A surface that mixes positive charge, polar groups and small hydrophobic patches poses an awkward chemical problem. A binder has to cover the greasy parts while offering a partner to each polar group that it cuts off from water. The site considered here, on an HTH hxlR-type domain-containing protein from Gammaproteobacteria, presented such a mixture across helices, strands and a loop.

The target sequence was: MIQVLAPKTLGQIHMLKCNLPSCGVARFLILLDGPWATLIVRELLRGPQRFSELRTSLTGISAHTLTHRLRRFEKSGLVMRTAYAETPPKVIYELTELGKSLEPILLTMNNWGQNIPDDVLRSAIVNDNEM

The starting design was a helical minibinder of 91 residues: REFTEEEEARIERLLERLEEAYREPARELFREWAEANGVEFTLISFARAFLSDDDFNDYLAAYPDLIDYDALLDALDDEEAELLLAYAKQQ

Co-folded model of the target and the binder:
């Protein structure tokens, strides 16, 4: 097996990390994948937060998941972490300007979700649990 | 919870990776926190605090210049963290 040819099929996804998608939704999902990403941004749109405040608001999120997501958001420029000189130091997470630019998207998602009839949501949950 | 032989082997490797990232000054920060909170000063107790304790994570985040925070996070992915936490809670 030629290393270049065999990894090319599966490795095309890895090598295509250098070839960004042209679809805007696909580009969005690179930054905001998984169930917690948009919910973390939603909480930070309410203002700067401490880690424990985010954990309290995001019921069910693990500390490792939240920490990992916040670090990814810092590295991608969506979130910044600020340590204030206090005793003990106070650490605050907040959205950057790029992160704040997600607000119209989250507002639209919220409006759409708020208008879904309860029966539709209950049916989706029951079908998933019975599967 | 009962862990398979494969999971136990993974847990051992995960602990080794975490221990390599868990060095001074992170060990000193945990020593101080553990004493203040009545927690044993062990690698297992560190893993439990790091992976699940909100107050420890707030405490640790206040000292970004003293620890290689990325090394600690990169030692485990989300699935590995869940496995190790499940183990640590039973210890």
């Amino acid at each position: 097996m030629i290393q270049v040819l065999a990894p090319k099929t599966l490795g095309q996804i890895h090598m295509l990390k250098c070839n960004l998608p042209s679809c805007g939704v696909a580009r969005f999902l690179i930054l905001l994948d998984g169930p917690w990403a948009t919910l973390i941004v939603r909480e930070l749109l309410r203002g700067p937060q401490r880690f424990s405040e985010l954990r309290t608001s995001l019921t069910g999120i693990s500390a490792h998941t939240l920490t990992h997501r916040l670090r990814r958001f810092e590295k991608s420029g969506l979130v910044m972490r600020t340590a204030y000189a206090e005793t003990p130091p106070k650490v605050i997470y907040e959205l950057t300007e790029l992160g704040k630019s997600l607000e119209p998207i989250l507002l639209t998602m919220n409006n759409w979700g708020q208008n879904i009839p309860d029966d539709v949501l209950r049916s989706a949950i029951v079908n998933d649990n019975e599967m | 919870r009962e862990f398979t032989e494969e999971e136990e082997a993974r847990i051992e490797r995960l602990l080794e990776r975490l221990e390599e990232a868990y060095r001074e000054p992170a060990r000193e920060l945990f020593r101080e926190w553990a004493e203040a909170n009545g927690v044993e000063f062990t690698l297992i107790s560190f893993a439990r605090a790091f992976l699940s304790d909100d107050d420890f994570n707030d405490y640790l985040a206040a000292y970004p210049d003293l620890i290689d925070y990325d090394a600690l996070l990169d030692a485990l992915d989300d699935e590995e963290a869940e496995l190790l936490l499940a183990y640590a809670k039973q210890q």

All structures and binding outcomes described here were predicted by computation, and none came from a laboratory assay. Each variant was made from the best design so far and compared with it, and every substitution was in the binder.

The first variant, Y63F, left predicted affinity about the same. The starting design could not be placed reliably on the target, so there were no earlier contacts to compare. In the variant, Phe63 in the binder's fourth helix rested against Pro89 in a target loop. Aromatic rings often stack well on proline, but removing the tyrosine hydroxyl brought no clear benefit, and Tyr63 stayed.

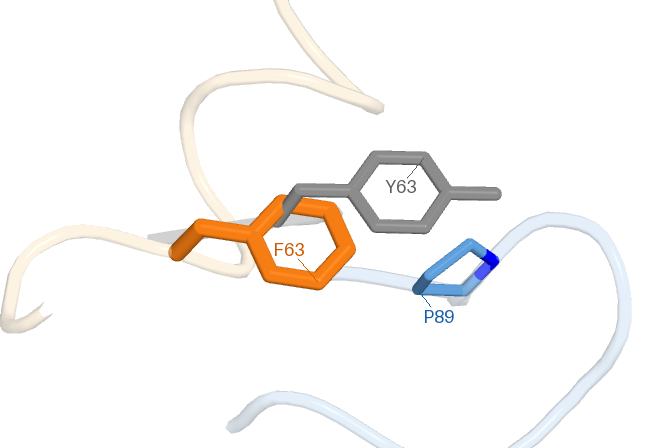
Y63F is shown beside target Pro89, with the old side chain in gray, the new one in orange and the target in blue. These views use one predicted model apiece and draw its polar contacts as dashes; the discussion ignores those that don't recur across predictions.

With L73I, in the binder's fifth helix, computed binding went up. Whereas the leucine version had no dependable placement, Ile73 nestled against Thr67, His68 and Arg71 on a target helix. Leucine and isoleucine are equal in size and similarly hydrophobic, but isoleucine branches closer to the backbone, so the gain probably reflected shape. This variant became the best design so far.

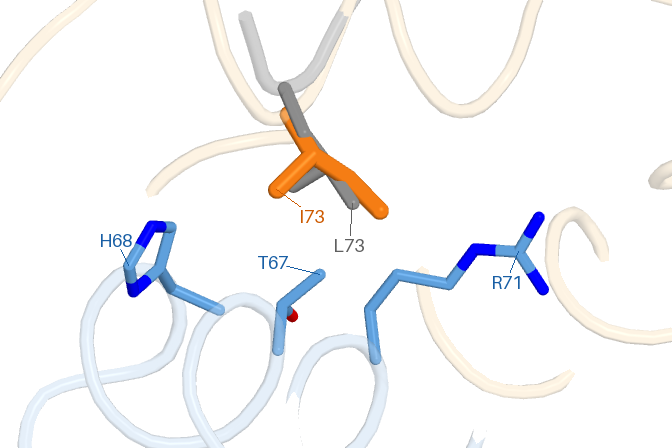
L73I is shown with target Thr67, His68 and Arg71.

At the same position, I73R made the modelled interaction weaker. Ile73 had lain against the target's Thr67, His68 and Arg71, and with arginine there the binder no longer had a trustworthy docked arrangement. A long, positive side chain was probably a poor neighbor for target Arg71 and a poor replacement for compact hydrocarbon. Ile73 was retained.

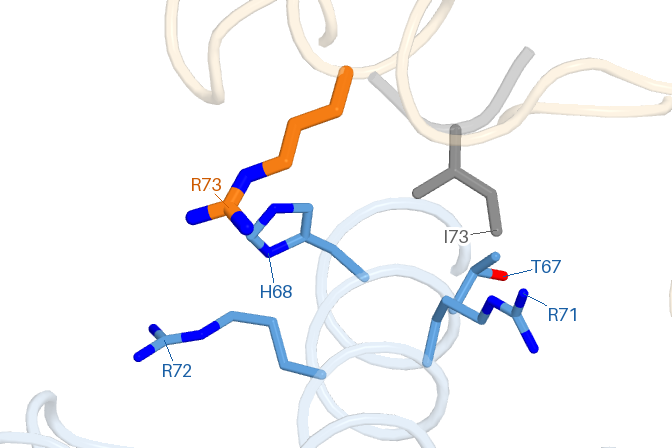
I73R is laid onto the earlier design's pose, near target Thr67, His68, Arg71 and Arg72.

D58N, in the fourth helix, was computed to be favorable. Binder Asp58 had formed a salt bridge with target Arg50, touched Phe51, and hydrogen bonded to Ser52 and the Phe51 backbone. Asn58 instead hydrogen bonded to the backbone of target Pro89 and Val91. Asparagine is close to aspartate in size, but its neutral amide can donate hydrogen bonds as well as accept them. That versatility may have suited the exposed backbone well enough to outweigh the lost salt bridge. The substitution was carried forward alongside L73I.

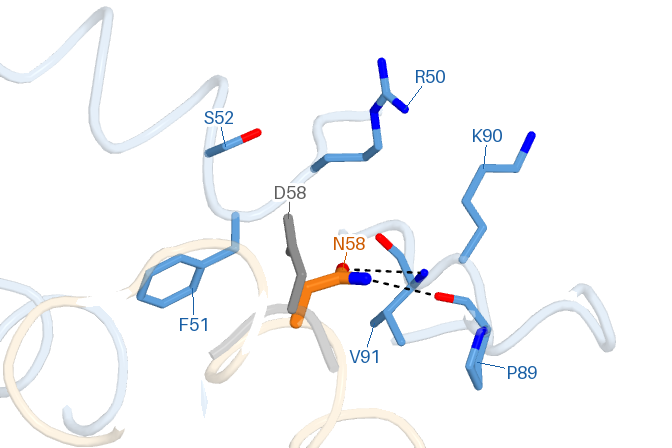
D58N is shown with target Arg50, Phe51, Ser52, Pro89, Lys90 and Val91.

Next came F50R in the third helix, and predicted affinity was much lower. Binder Phe50 had only grazed target Ala63, whereas the new arginine hydrogen bonded to target His64. Elsewhere, binder Asn58 lost its hydrogen bond to the target's Pro89 backbone, and His64 lost its bonds to binder Asp78 and the Ile73 backbone. The new contact seemingly came at too high a price to the surrounding network, and the variant was set aside.

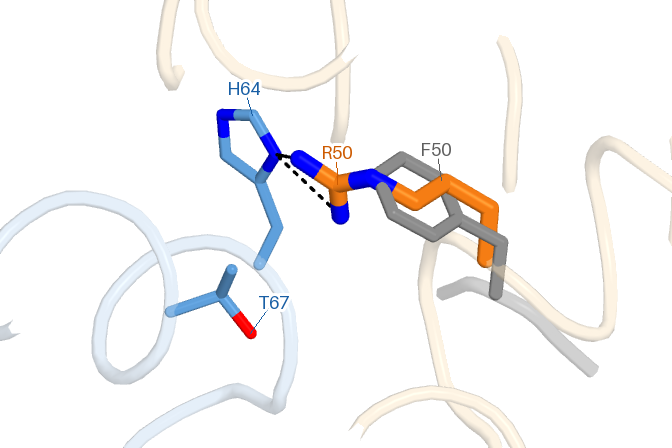
F50R is shown with target His64 and Thr67.

The combination of N57Y, N58Y and I73F sent computed binding sharply down. Binder Asn57 had touched target Phe51 and hydrogen bonded to Thr67, while Asn58 had held the target backbone at Pro89 and Val91. Ile73 had fitted against the target helix, with its backbone bonded to His64. With aromatic rings at all these positions, no credible complex emerged. Crowding and lost hydrogen bonds were plausible causes, but the blame could not be divided among the substitutions, and none was kept.

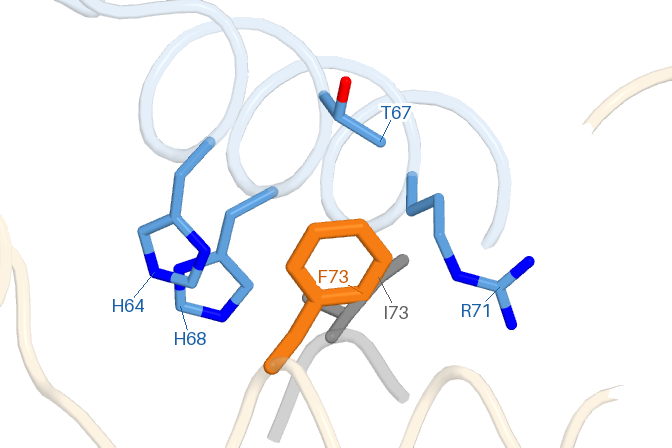
I73F is shown with target His64, Thr67, His68 and Arg71.

N58W was predicted to be very harmful. It removed the amide that had bonded to the backbone of target Pro89 and Val91, and the binder's position became uncertain. Tryptophan offers a large surface and can donate a hydrogen bond, but its bulky indole probably could not reproduce the short reach and geometry of asparagine.

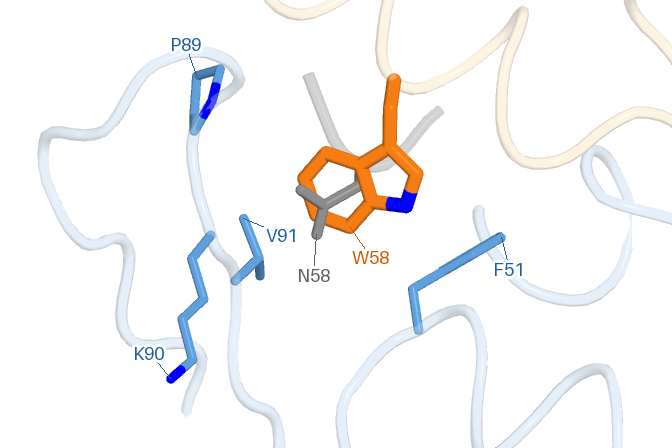
N58W is shown with target Phe51, Pro89, Lys90 and Val91.

About a turn farther along the fourth helix, A61W made the modelled interaction far weaker. Binder Ala61 had sat against target Val91, with its backbone hydrogen bonded to target Arg81. The tryptophan variant had no reliable placement. The helix came close to the target's strands here, which suggested room for a methyl group but not for a fused ring system.

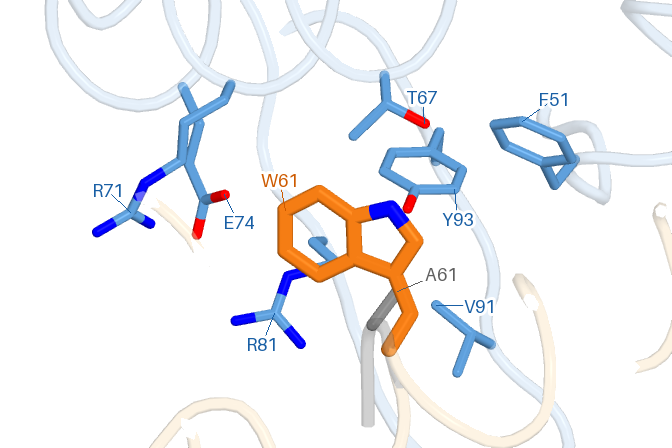
A61W is shown among target Phe51, Thr67, Arg71, Glu74, Arg81, Val91 and Tyr93.

A61D was computed to be strongly unfavorable as well. Alanine's contacts with target Val91 and Arg81 gave way to an ill-defined complex. An acid near Arg81 might have looked attractive, but that arginine had been engaging the binder's backbone, while the hydrophobic contact was with Val91. Pressing a carboxylate against valine would likely cost it water without compensation. Together, these variants suggested a need for something both small and nonpolar, and Ala61 stayed.

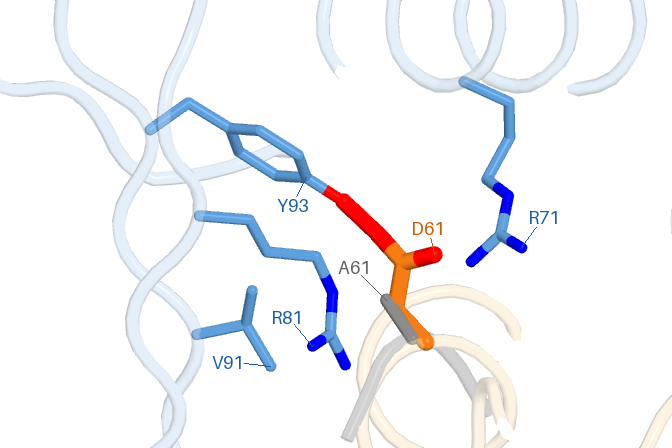
A61D is shown with target Arg71, Arg81, Val91 and Tyr93.

With L76K, in the loop after the fifth helix, computed binding went down steeply. Binder Leu76 had hydrogen bonded to target His64 through its backbone, and the lysine variant could not be docked with any certainty. Lysine has the same backbone groups, so that contact alone did not explain the result. The leucine side chain may have helped hold the loop in shape.

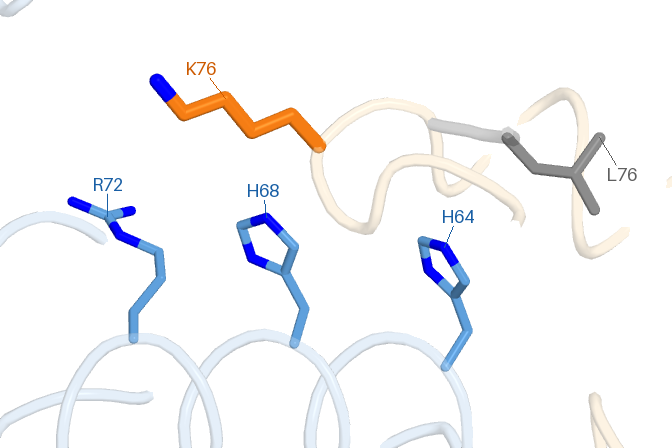
L76K is laid onto the earlier design's pose, near target His64, His68 and Arg72.

L51N, in the third helix, gave a much lower predicted affinity. Binder Leu51 had leaned on target His64, and with asparagine no convincing arrangement remained. Although histidine is polar at its ring nitrogens, its flat face can pair well with hydrocarbon. A shorter, polar side chain probably covered it less well, and the design kept Leu51.

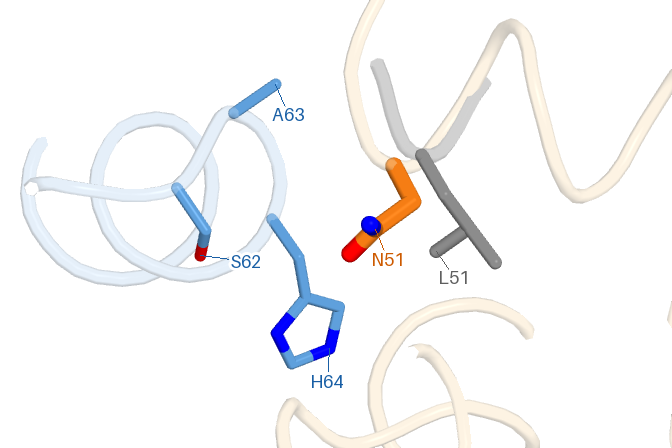
L51N is shown with target Ser62, Ala63 and His64.

N58Y, now tried alone, was predicted to be severely harmful. The asparagine's hydrogen bonds to the backbone of target Pro89 and Val91 were gone, and the binder had no settled position. As with tryptophan, a large ring seemed unable to stand in for a small amide. This substitution could have accounted for the earlier result with N57Y and I73F, although it did not show those two to be harmless.

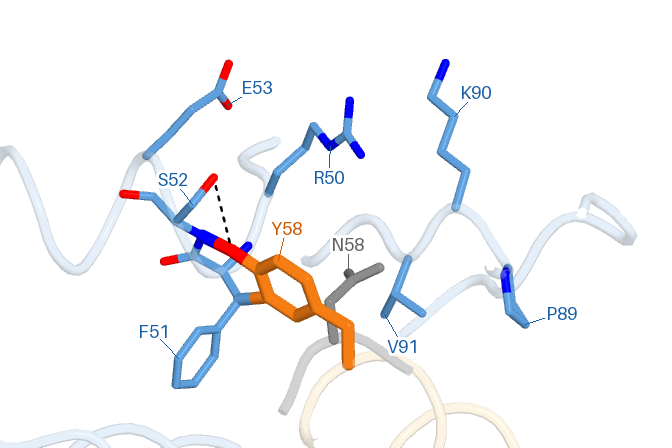
N58Y is shown with target Arg50 through Glu53 and Pro89 through Val91.

When F50R, S52Q and P64A were made together, the modelled interaction got stronger. Binder Arg50 again traded phenylalanine's faint contact with target Ala63 for a hydrogen bond to His64. Nearby, binder Gln52 kept the backbone hydrogen bond to target Arg55 that serine had made. In the fourth helix, Pro64 had rested on target Arg81, which Ala64 only brushed. Elsewhere, binder Asp65 gained a salt bridge with Arg81, and binder Asp74 gained a hydrogen bond to target His68.

Target His64 again lost its bonds to binder Asp78 and the Ile73 backbone, but this time Asn58 kept its hold on Pro89. Replacing a rigid proline may have let the adjacent Asp65 reach Arg81, though no variant isolated P64A or S52Q. Since F50R alone had been predicted to be very harmful, its effect evidently depended on its companions. All three substitutions entered the best design so far.

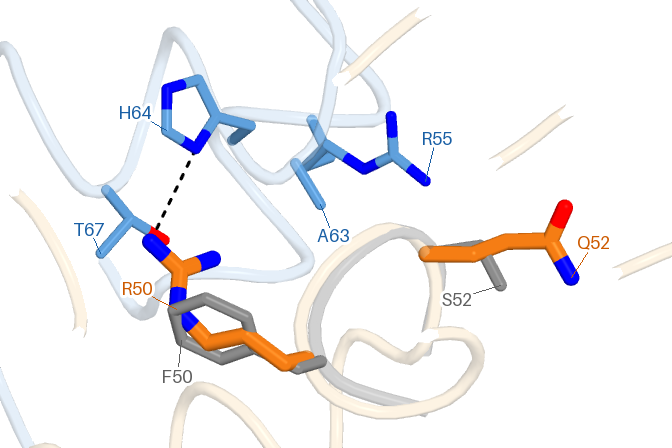
S52Q and F50R are shown with target Arg55, Ala63, His64 and Thr67.

A variant carrying N58I, D70W and D74Q was computed to be highly unfavorable. Binder Asn58 had bonded to the target backbone and touched Val91. In the fifth helix, Asp70 had formed salt bridges with target Arg71 and Lys75, and Asp74 had hydrogen bonded to His68. Afterward, the complex could not be modelled dependably. Isoleucine's side chain cannot hydrogen bond and tryptophan cannot form a salt bridge, so either loss might have mattered, but their effects were not separated. The variant was dropped.

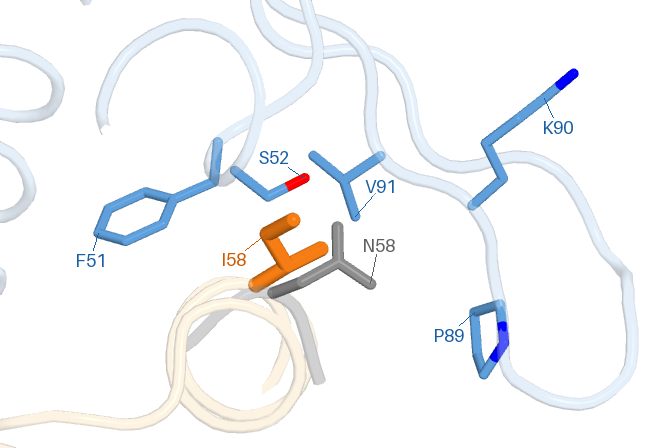
N58I is laid onto the earlier design's pose, near target Phe51, Ser52, Pro89, Lys90 and Val91.

D65P lowered predicted affinity. Binder Asp65 had paired with target Arg81, whereas Pro65 made no persistent contact with the target. This fitted a useful role for the salt bridge, although proline also restricts the backbone and might have disturbed the fourth helix. Asp65 remained.

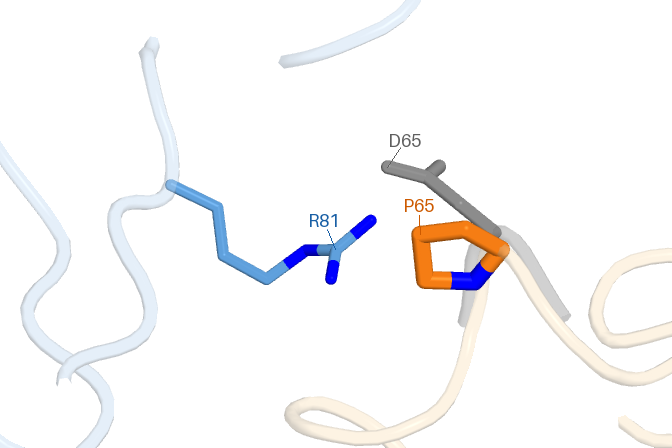
D65P is shown with target Arg81.

With A62Y, computed binding was essentially unchanged. Binder Ala62, in the fourth helix, had touched target Pro89, and the tyrosine spread across Ala83, Tyr84, Ala85, Pro89 and Val91 of the target. Meanwhile, the binder's neighboring Tyr63 lost its own contact with Pro89. The gain and loss may have cancelled, so that broader contact brought no net benefit. Ala62 was kept.

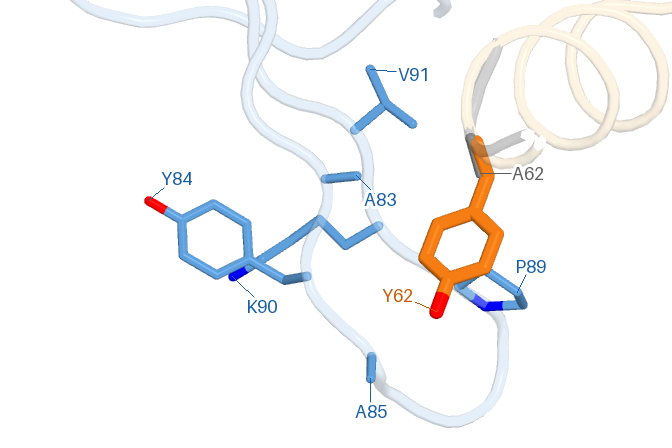
A62Y is shown with target Ala83, Tyr84, Ala85, Pro89, Lys90 and Val91.

D74A was predicted to be harmless, with no clear gain. Binder Asp74 had hydrogen bonded to target His68, while alanine found no lasting partner, and binder Tyr59 picked up a contact with target Pro89. Either that contact compensated or the hydrogen bond had been worth little, as is common where water can readily substitute. The best design so far stayed as it was.

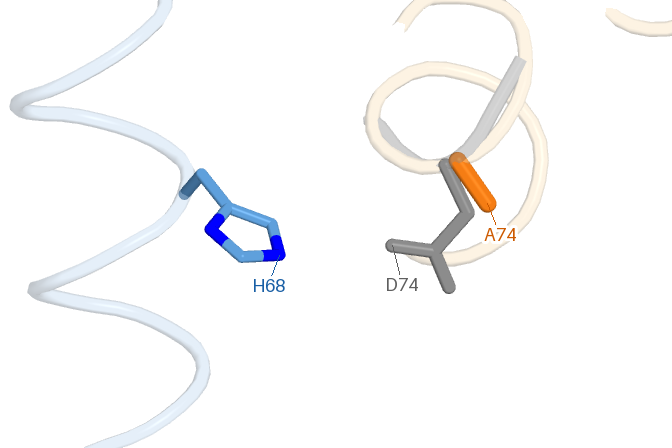
D74A is shown with target His68.

The best design overall carried F50R, S52Q, D58N, P64A and L73I. Its predicted affinity was far higher than that of the start, and its interface was modelled with confidence.

Its sequence was: REFTEEEEARIERLLERLEEAYREPARELFREWAEANGVEFTLISFARARLQDDDFNNYLAAYADLIDYDALIDALDDEEAELLLAYAKQQ

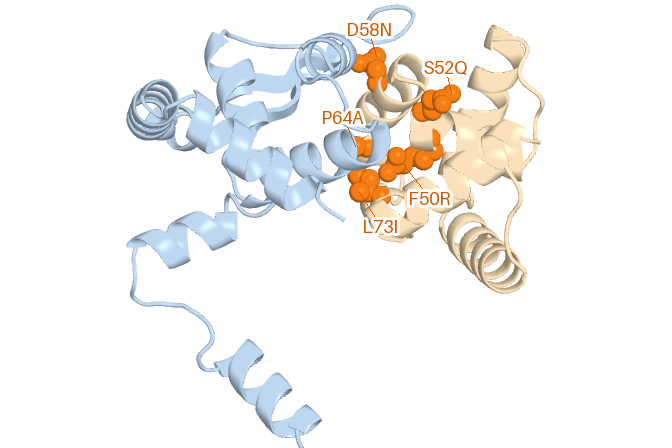
The whole final complex is shown with the target in pale blue, the binder in pale orange and the side chains that differ from the start as orange spheres.

Against this target, the predictions favored compact side chains closely matched to their surroundings. Facing the target's strands and loop, they favored a small amide at binder position 58 to bond with the backbone of Pro89 and Val91, alanine at 61 against Val91, and an acid at 65 opposite Arg81. Along the target helix, they favored isoleucine at binder position 73 against Thr67, His68 and Arg71, with leucines at 51 and 76 around His64. The modelled interface also paired binder Asp54 with target Arg55, Asn57 with target Phe51 and Thr67, and Asp70 with target Arg71 and Lys75, although none of these was tested alone.

Binder positions 62, 63 and 74 tolerated the single substitutions tried, and arginine at 50 appeared in a favorable variant only alongside S52Q and P64A. The predictions argued against large rings at 58 or 61, negative charge at 61, positive charge at 73 or 76, a small polar residue at 51 and proline at 65.